# Reading a binder interface on DsrE, one change at a time

Target, the sulfur reduction protein DsrE (possibly one domain of it): MSDLKLVLHVSEADRWHAALGNLVNLTALDDVPDVRVVANGSAVYVLQGEHDQLSHMAKAAAKGVVFQVCQNSLKAHDIPEKALPEWAATVPNGVLALAEAQQGGFAYIKP

Starting binder, an 85-residue minibinder: SPEEDESYLRKLLMVYGILVRGLINLVRKYREKQEELAEAKEDPDDVEEIKEELKDLIRRYIEQQQNVEKTLEKIQRQLERMRRQ

Predicted starting complex, target first:
């Protein structure tokens, strides 16, 4: 198992395409790193309903990628937490989650 | 600012497109499941399972329609706000 830890920060709805490409490549490695995704800002809009990007996220989650969603961003966009897929966790503040991951040795990547 | 307002509108429109595509995919899944039902006529357990899956797809379609409508409402509010400036 890789000792690399990566936290991907997705803050805009139109950046999921790039982030998902990164997740596909990272989870296809022989030695998969510990990968976390923090979503805040307008990126949280994509985390509701049913669509292909959510299906790709679910596949990444099944491979061990941890998805953390900013509660403050959900509130700002009037999205209830129950609208999120069951594999996504919420955190009170996305910026703090990013800081905590980096203090824990995660390399910060913004796709 | 006008630039920030336009950027937000573009993001909402992109999300709207993603959700509508999801709605179209649910229609496709429903049609595919209906074909399975036509092929499974001789096994009552298979028929009942397929019927339950069809009911689930209808429920999911209705829920997705609500997501599309909510996003459209946000787009309409954003356009109204930008017009008043």
């Amino acid at each position: 198992m890789s000792d690399l830890k990566l936290v991907l920060h997705v803050s805009e709805a139109d950046r999921w395409h790039a982030a998902l490409g990164n997740l596909v490549n990272l989870t296809a490695l022989d030695d998969v790193p510990d990968v976390r995704v923090v979503a805040n800002g307008s990126a949280v809009y994509v985390l509701q309903g049913e669509h292909d990007q959510l299906s790709h996220m679910a596949k990444a989650a099944a491979k061990g990628v941890v998805f953390q969603v900013c509660q403050n961003s959900l509130k700002a966009h009037d999205i209830p937490e129950k609208a999120l897929p069951e594999w996504a966790a919420t955190v009170p503040n996305g910026v703090l989650a990013l800081a905590e991951a980096q203090q824990g040795g995660f390399a910060y990547i913004k796709p | 600012s006008p630039e920030e307002d336009e950027s937000y509108l573009r993001k909402l429109l992109m999300v709207y497109g993603i959700l509508v595509r999801g709605l179209i995919n649910l229609v496709r899944k429903y049609r595919e499941k209906q074909e399975e039902l036509a092929e499974a006529k001789e096994d009552p357990d298979d028929v009942e399972e397929i019927k339950e899956e069809l009911k689930d797809l209808i429920r999911r379609y209705i829920e997705q329609q609500q997501n599309v409508e909510k996003t459209l409402e946000k787009i309409q509010r954003q356009l109204e706000r930008m017009r008043r400036q």

The site on the target combines helical residues A13, D14, S42, Y45, V46, D52, Q53 and H77 with loop residues E12, Q48, G49, E50, H51 and D78. Two features stand out: several acidic side chains (E12, D14, E50, D52 and D78) and an exposed aromatic one, Y45.

The binder meets this site with two helices. On helix 1, Y8, L12 and V15 pack against the target's Y45, and Y8 also hydrogen-bonds to it. K11 lies by E12 and D14 and forms a salt bridge with E12, M14 covers A13 and D14, I18 rests on H51, and N25 hydrogen-bonds to D52. On helix 2, R60 pairs with E50, Q64 hydrogen-bonds to the backbone of E50, and K74 reaches Y45 and the backbone of H77.

Everything below, structures and outcomes alike, is computed by a structure prediction model; no experiment has tested any of it.

Each candidate carries one change to the parent sequence, which is the best design so far. At first that is the starting binder, and a change is carried forward only when the text says so.

## Q64N

Binder residue Q64, on helix 2, packs on the target's E50 and hydrogen-bonds to its backbone. Asparagine has the same amide group on a side chain one carbon shorter. Does the shorter version serve as well?

The modelled interface deteriorates, so Q64 stays. The model no longer settles on a trustworthy placement for the complex, and no new contacts can be read. Since the chemical group is unchanged, lost reach is the likeliest reason.

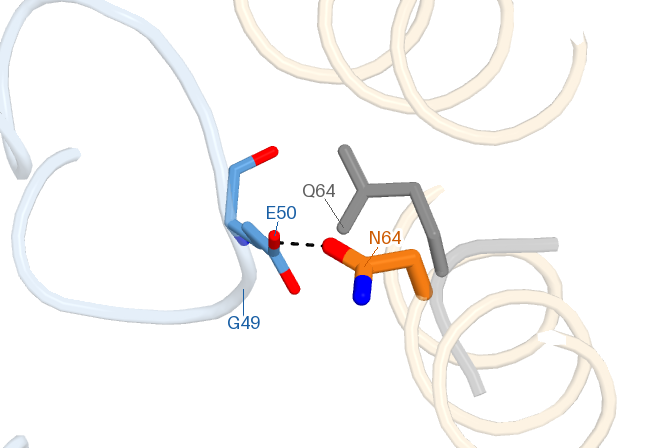
Close-up of Q64N with target residues G49 and E50; the old side chain is gray, the new one orange and the target blue. These views use one predicted model apiece and draw its polar contacts as dashes; the description keeps to bonds found in a majority of the models.

## K11R

K11 sits on helix 1, where it packs on the target's E12 and D14 and forms a salt bridge with E12. Arginine is also positively charged, but larger. Can it take over beside these two acids?

This change is predicted to be deleterious, and the parent sequence keeps its lysine. The predicted pose is too uncertain to show where R11 would go. Charge alone cannot account for the result, because both residues carry it; the extra bulk of arginine may be harder to fit.

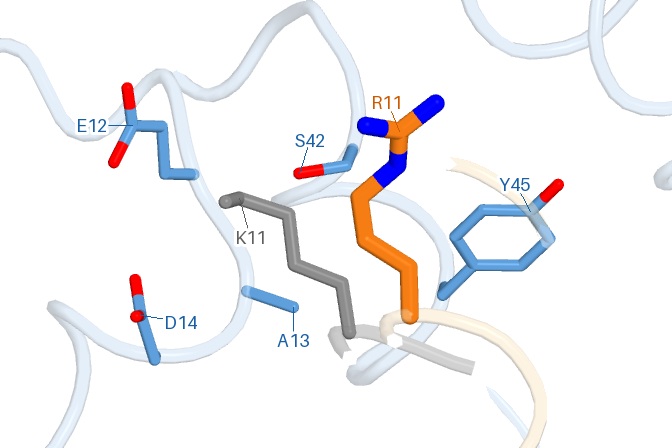
Close-up of K11R with target residues E12, A13, D14, S42 and Y45.

## L26Y

L26 lies further along helix 1 and makes only marginal contact with the target's E50. Tyrosine adds an aromatic ring and a hydroxyl group. Does a larger side chain make more of this position?

It does not: the modelled interface deteriorates, and L26 is retained. The model gives no dependable arrangement for Y26, so its contacts remain unknown. The old residue touched so little that the contacts do not explain the loss.

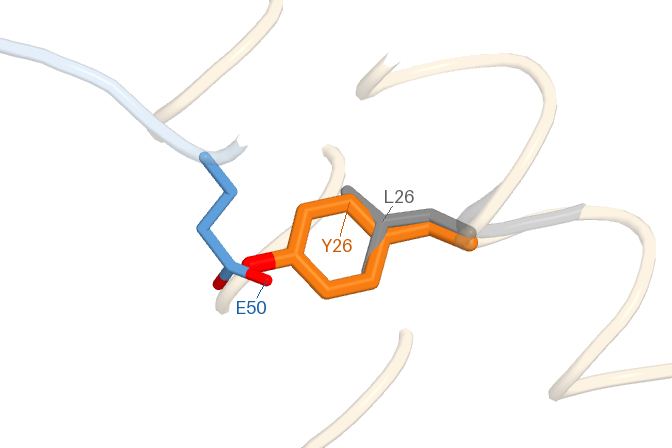
Close-up of L26Y, laid onto the pose of the parent sequence, with target residue E50.

## V15K

V15, in the middle of helix 1, packs on the target's Y45. Lysine replaces this compact, nonpolar side chain with a long, charged one. Does the site accept that exchange?

The candidate ranks below the parent sequence, and the change is predicted to be deleterious. V15 therefore remains. No reliable contacts can be assigned to K15. A plausible reason is that a charged group is a poor substitute for a small hydrophobic one packed against an aromatic ring.

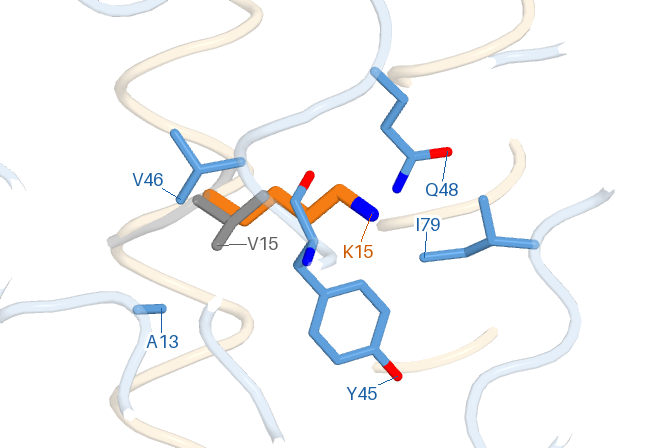
Close-up of V15K, laid onto the pose of the parent sequence, with target residues A13, Y45, V46, Q48 and I79.

## L12G

L12 is another helix 1 residue that packs on the target's Y45. Glycine removes the side chain entirely. How much does the interface depend on this leucine?

Very little, according to the model: the change is predicted to be neutral, and the parent sequence stays as it is. G12 has no lasting contact with the target, as expected for a residue without a side chain. Y8, V15 and K74 also pack on Y45 in the parent sequence, which may be why losing one neighbor costs so little.

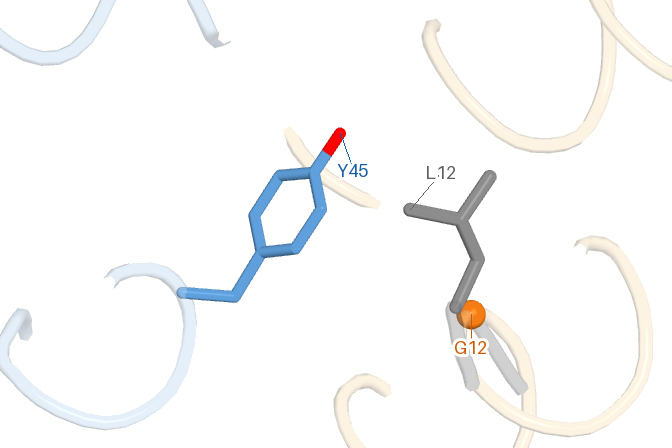
Close-up of L12G with target residue Y45.

## M14N

M14, on helix 1, packs on the target's A13 and D14. Asparagine is shorter and polar, so it could in principle form hydrogen bonds here. Is that a fair trade for methionine's long, nonpolar side chain?

The modelled interface deteriorates sharply, and M14 is kept. With N14 in place, the model cannot position the complex with any confidence. The loss of nonpolar surface and length probably matters, since A13 offers a small hydrophobic side chain to pack against.

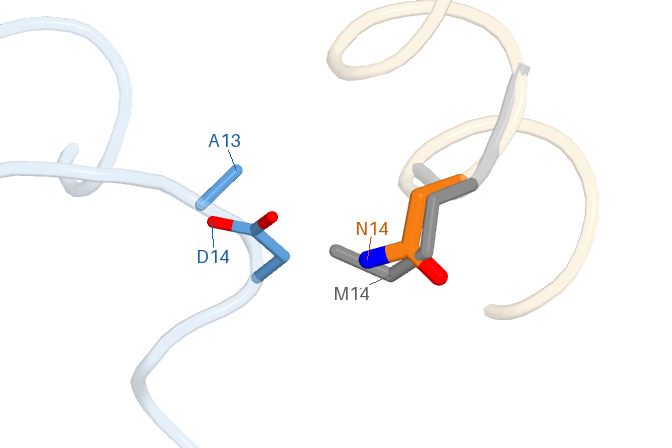
Close-up of M14N, laid onto the pose of the parent sequence, with target residues A13 and D14.

## L26M

This candidate returns to L26, the helix 1 residue that only grazes the target's E50. Methionine is also nonpolar, and it is more flexible than leucine. Does this milder change suit the position?

Again the interface is predicted to be worse, and the leucine stays. No firm placement emerges for M26. Tyrosine and methionine differ greatly, yet both rank below leucine here, so an aromatic ring cannot be the whole problem. The slight contact with E50 leaves the preference unexplained.

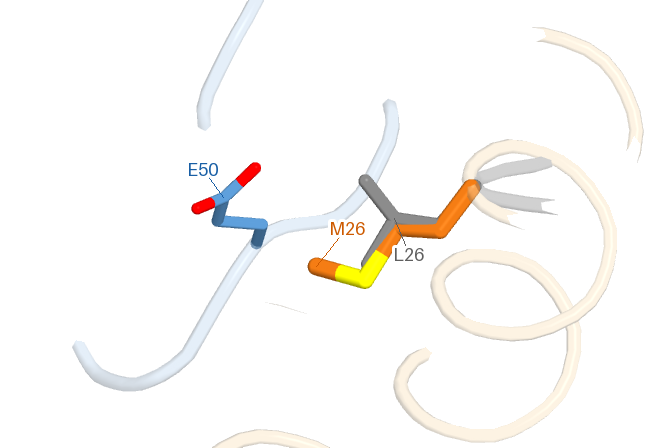
Close-up of L26M with target residue E50.

## K11Q

K11 still packs on the target's E12 and D14 and holds its salt bridge with E12. Glutamine gives up the positive charge but can both donate and accept hydrogen bonds. What happens when the salt bridge is removed?

The modelled interface improves, and K11Q is carried forward into the parent sequence. Q11 packs on E12 and hydrogen-bonds to S42 and to the backbone of A13. Several polar contacts seem to repay the lost ion pair. This also fits the result for arginine, which kept the charge but was larger still.

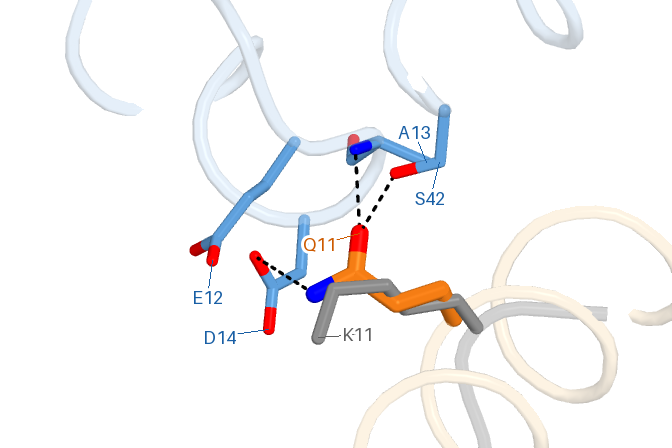
Close-up of K11Q with target residues E12, A13, D14 and S42.

## G22K

G22, on helix 1, comes only just within reach of the target's E50 and H51. Lysine would bring a positive charge close to an acidic residue. Is there room for it?

The model predicts a strongly deleterious effect, so G22 remains. No trustworthy pose shows K22 meeting E50. Opposite charges ought to favor the pairing, which makes size the more likely obstacle: glycine has no side chain, and lysine has a long one.

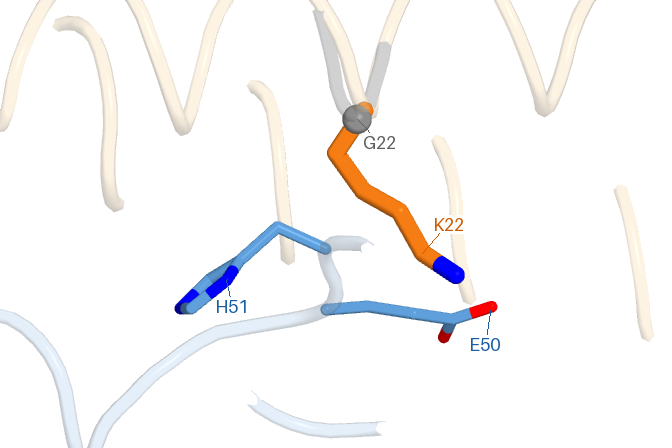
Close-up of G22K, laid onto the pose of the parent sequence, with target residues E50 and H51.

## R60H

R60, near the start of the helix 2 contact surface, forms a salt bridge with the target's E50. Histidine is shorter and is mostly uncharged near neutral pH. Can it hold the same partner?

The candidate falls far behind the parent sequence, and R60 is retained. The placement of H60 is too doubtful to interpret. The likely cause is the loss of a dependable positive charge, and of length, opposite an acidic residue.

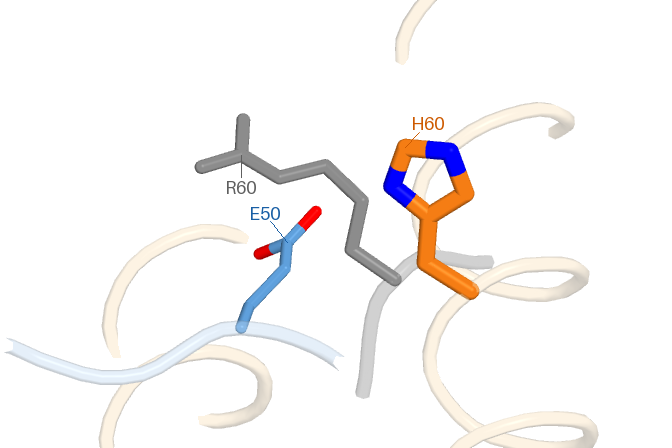
Close-up of R60H with target residue E50.

## Y8R

Y8, near the start of helix 1, packs on the target's Y45 and H77 and hydrogen-bonds to Y45. Arginine can also form hydrogen bonds, but it carries a charge and has no aromatic ring. Is the ring essential?

Apparently not: the modelled interface neither improves nor deteriorates appreciably. Y8 stays in the parent sequence. R8 keeps a hydrogen bond to Y45 but loses the packing on both target residues. The retained bond may offset part of that loss.

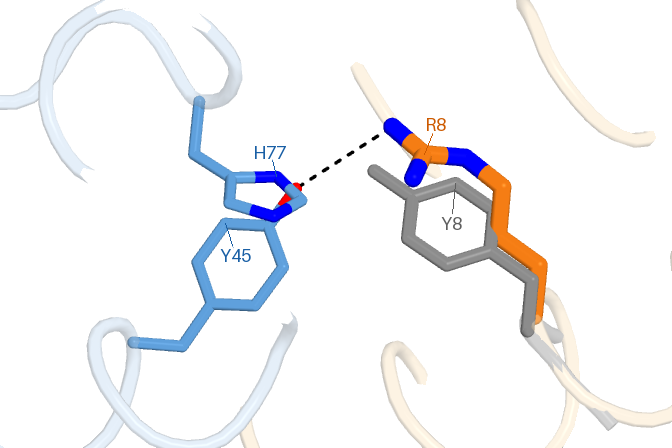
Close-up of Y8R with target residues Y45 and H77.

## K70N

K70, on helix 2, has only a faint contact with the target's Q48. Asparagine is shorter and uncharged. Does the lysine contribute anything that would be missed?

The change is predicted to be neutral, so K70 is left in place. N70 makes no stable contact with the target. With so little touching Q48 to begin with, there was not much to lose.

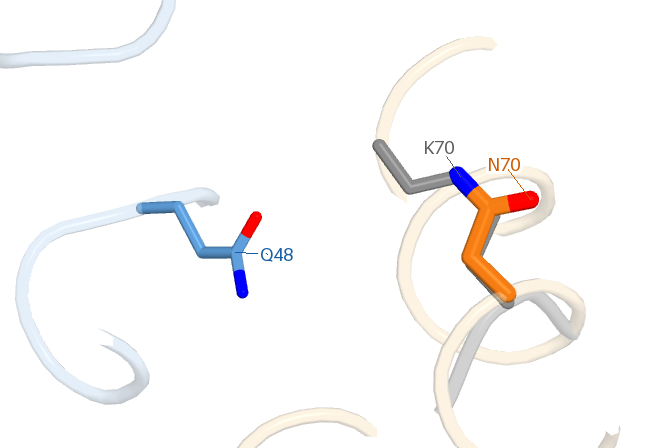
Close-up of K70N with target residue Q48.

## T71I

T71, beside K70 on helix 2, has no steady contact with the target. Isoleucine is similarly compact, but it replaces the hydroxyl group with hydrocarbon. Can an idle position be put to use?

The modelled interface improves by a large margin, and T71I joins K11Q in the parent sequence. I71 now packs on the target's Y45, and Y8 gains a hydrogen bond to H77. A nonpolar side chain next to an exposed aromatic ring is a sensible match, and probably explains much of the gain.

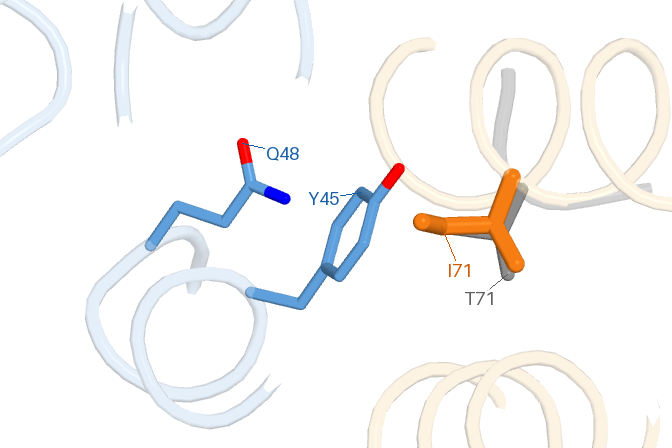
Close-up of T71I with target residues Y45 and Q48.

## N67L

N67, also on helix 2, barely meets the target's Q48 and G49. Leucine is larger and nonpolar. Does it help to put a hydrophobic residue beside a polar one?

This change is predicted to be beneficial and is carried forward with K11Q and T71I. L67 packs on Q48, whose side chain has a hydrocarbon stretch that leucine can cover. There is a cost elsewhere, as N25 loses its hydrogen bond to D52 and L26 its packing on E50. The added packing seems to outweigh both.

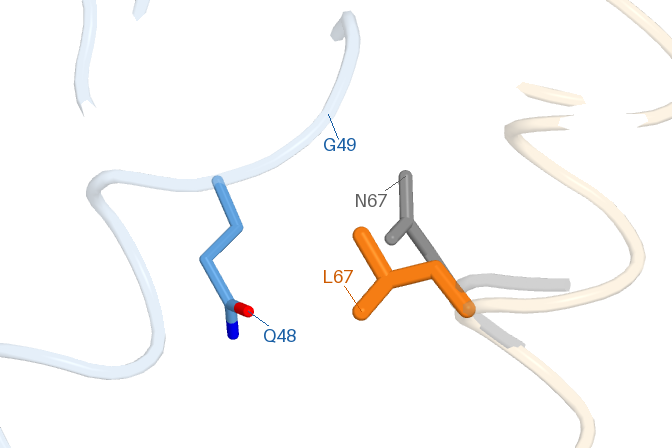
Close-up of N67L with target residues Q48 and G49.

## Y8M

Y8 now packs on the target's Y45 and H77 and hydrogen-bonds to both. Methionine is nonpolar and flexible, and cannot replace those hydrogen bonds with its side chain. Does the richer set of contacts make tyrosine harder to replace?

The prediction hardly moves: the change is neutral, and Y8 remains. M8 has only slight contact with S42 and H77. As with arginine, the visible loss of contacts is not matched by a worse ranking, and the contacts do not say why.

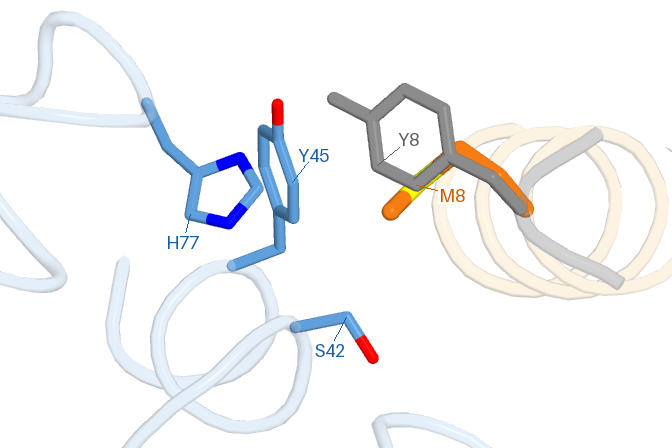
Close-up of Y8M with target residues S42, Y45 and H77.

## R10K

R10, on helix 1, makes no lasting contact with the target. Lysine preserves the positive charge. Does a conservative change away from the interface matter?

It is predicted to be neutral, and R10 is kept. K10 does not settle against the target either. The model does lose the hydrogen bond from K74 to the backbone of H77, but nothing in the contacts links that to position 10.

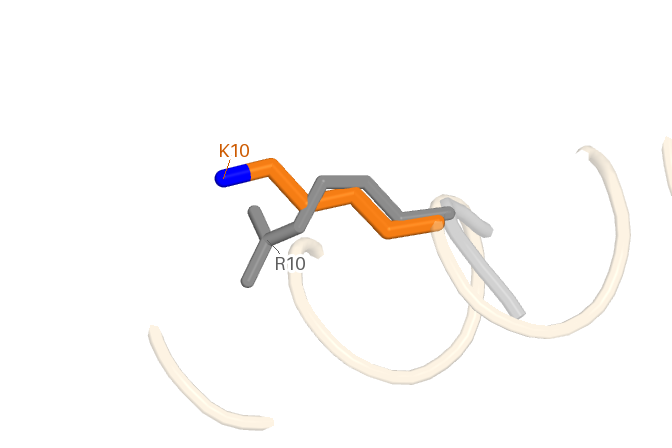
Close-up of R10K; no target residue is close enough to be drawn.

## The best design

The best design carries K11Q, T71I and N67L, and is predicted to be far better than the starting binder.

Final binder: SPEEDESYLRQLLMVYGILVRGLINLVRKYREKQEELAEAKEDPDDVEEIKEELKDLIRRYIEQQQLVEKILEKIQRQLERMRRQ

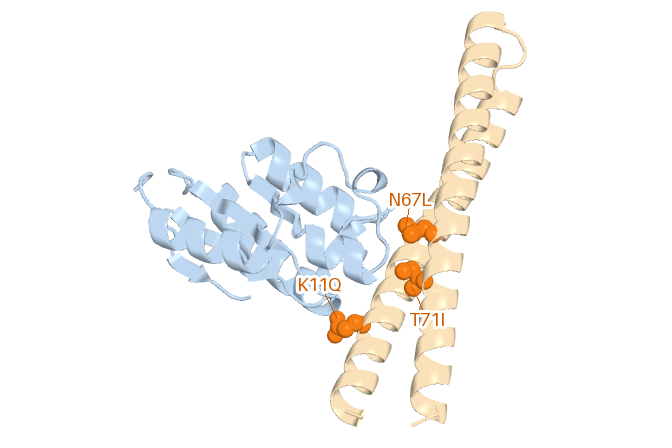
The whole final complex, with the target pale blue, the binder pale orange, and the side chains that differ from the start shown as orange spheres.

The model places this complex with confidence. Q11 packs on E12, D14 and S42, and hydrogen-bonds to D14 and to the backbone of A13 and D14. I71 joins Y8, L12, V15 and K74 around Y45, while L67 covers Q48. K74 also forms a salt bridge with D78.

## What this target wants from a binder

The predictions favor a nonpolar surface around the target's Y45. Position 71 gains most clearly from a hydrophobic side chain, and position 15 is better with valine than with lysine. Positions 8 and 12 also touch Y45, yet they tolerate the changes tried, so contact alone does not show that a residue is essential.

Around E12, A13, D14 and S42, position 11 favors glutamine, with its uncharged hydrogen-bonding group, over lysine or arginine. Next to it, position 14 favors a long, nonpolar methionine over asparagine.

At E50, position 60 favors arginine over histidine, and position 64 favors glutamine over the shorter asparagine. Position 67 gains from leucine against Q48. K74 makes several contacts, but it was never varied, so its importance is untested.

The predictions advise against adding bulk at G22, putting a charge at position 15, or shortening the side chains at 14, 60 and 64. They also favor leaving L26 alone, though the reason is unclear. More broadly, an acidic neighbor does not always call for a positive charge: it seems to help at position 60, but not at position 11.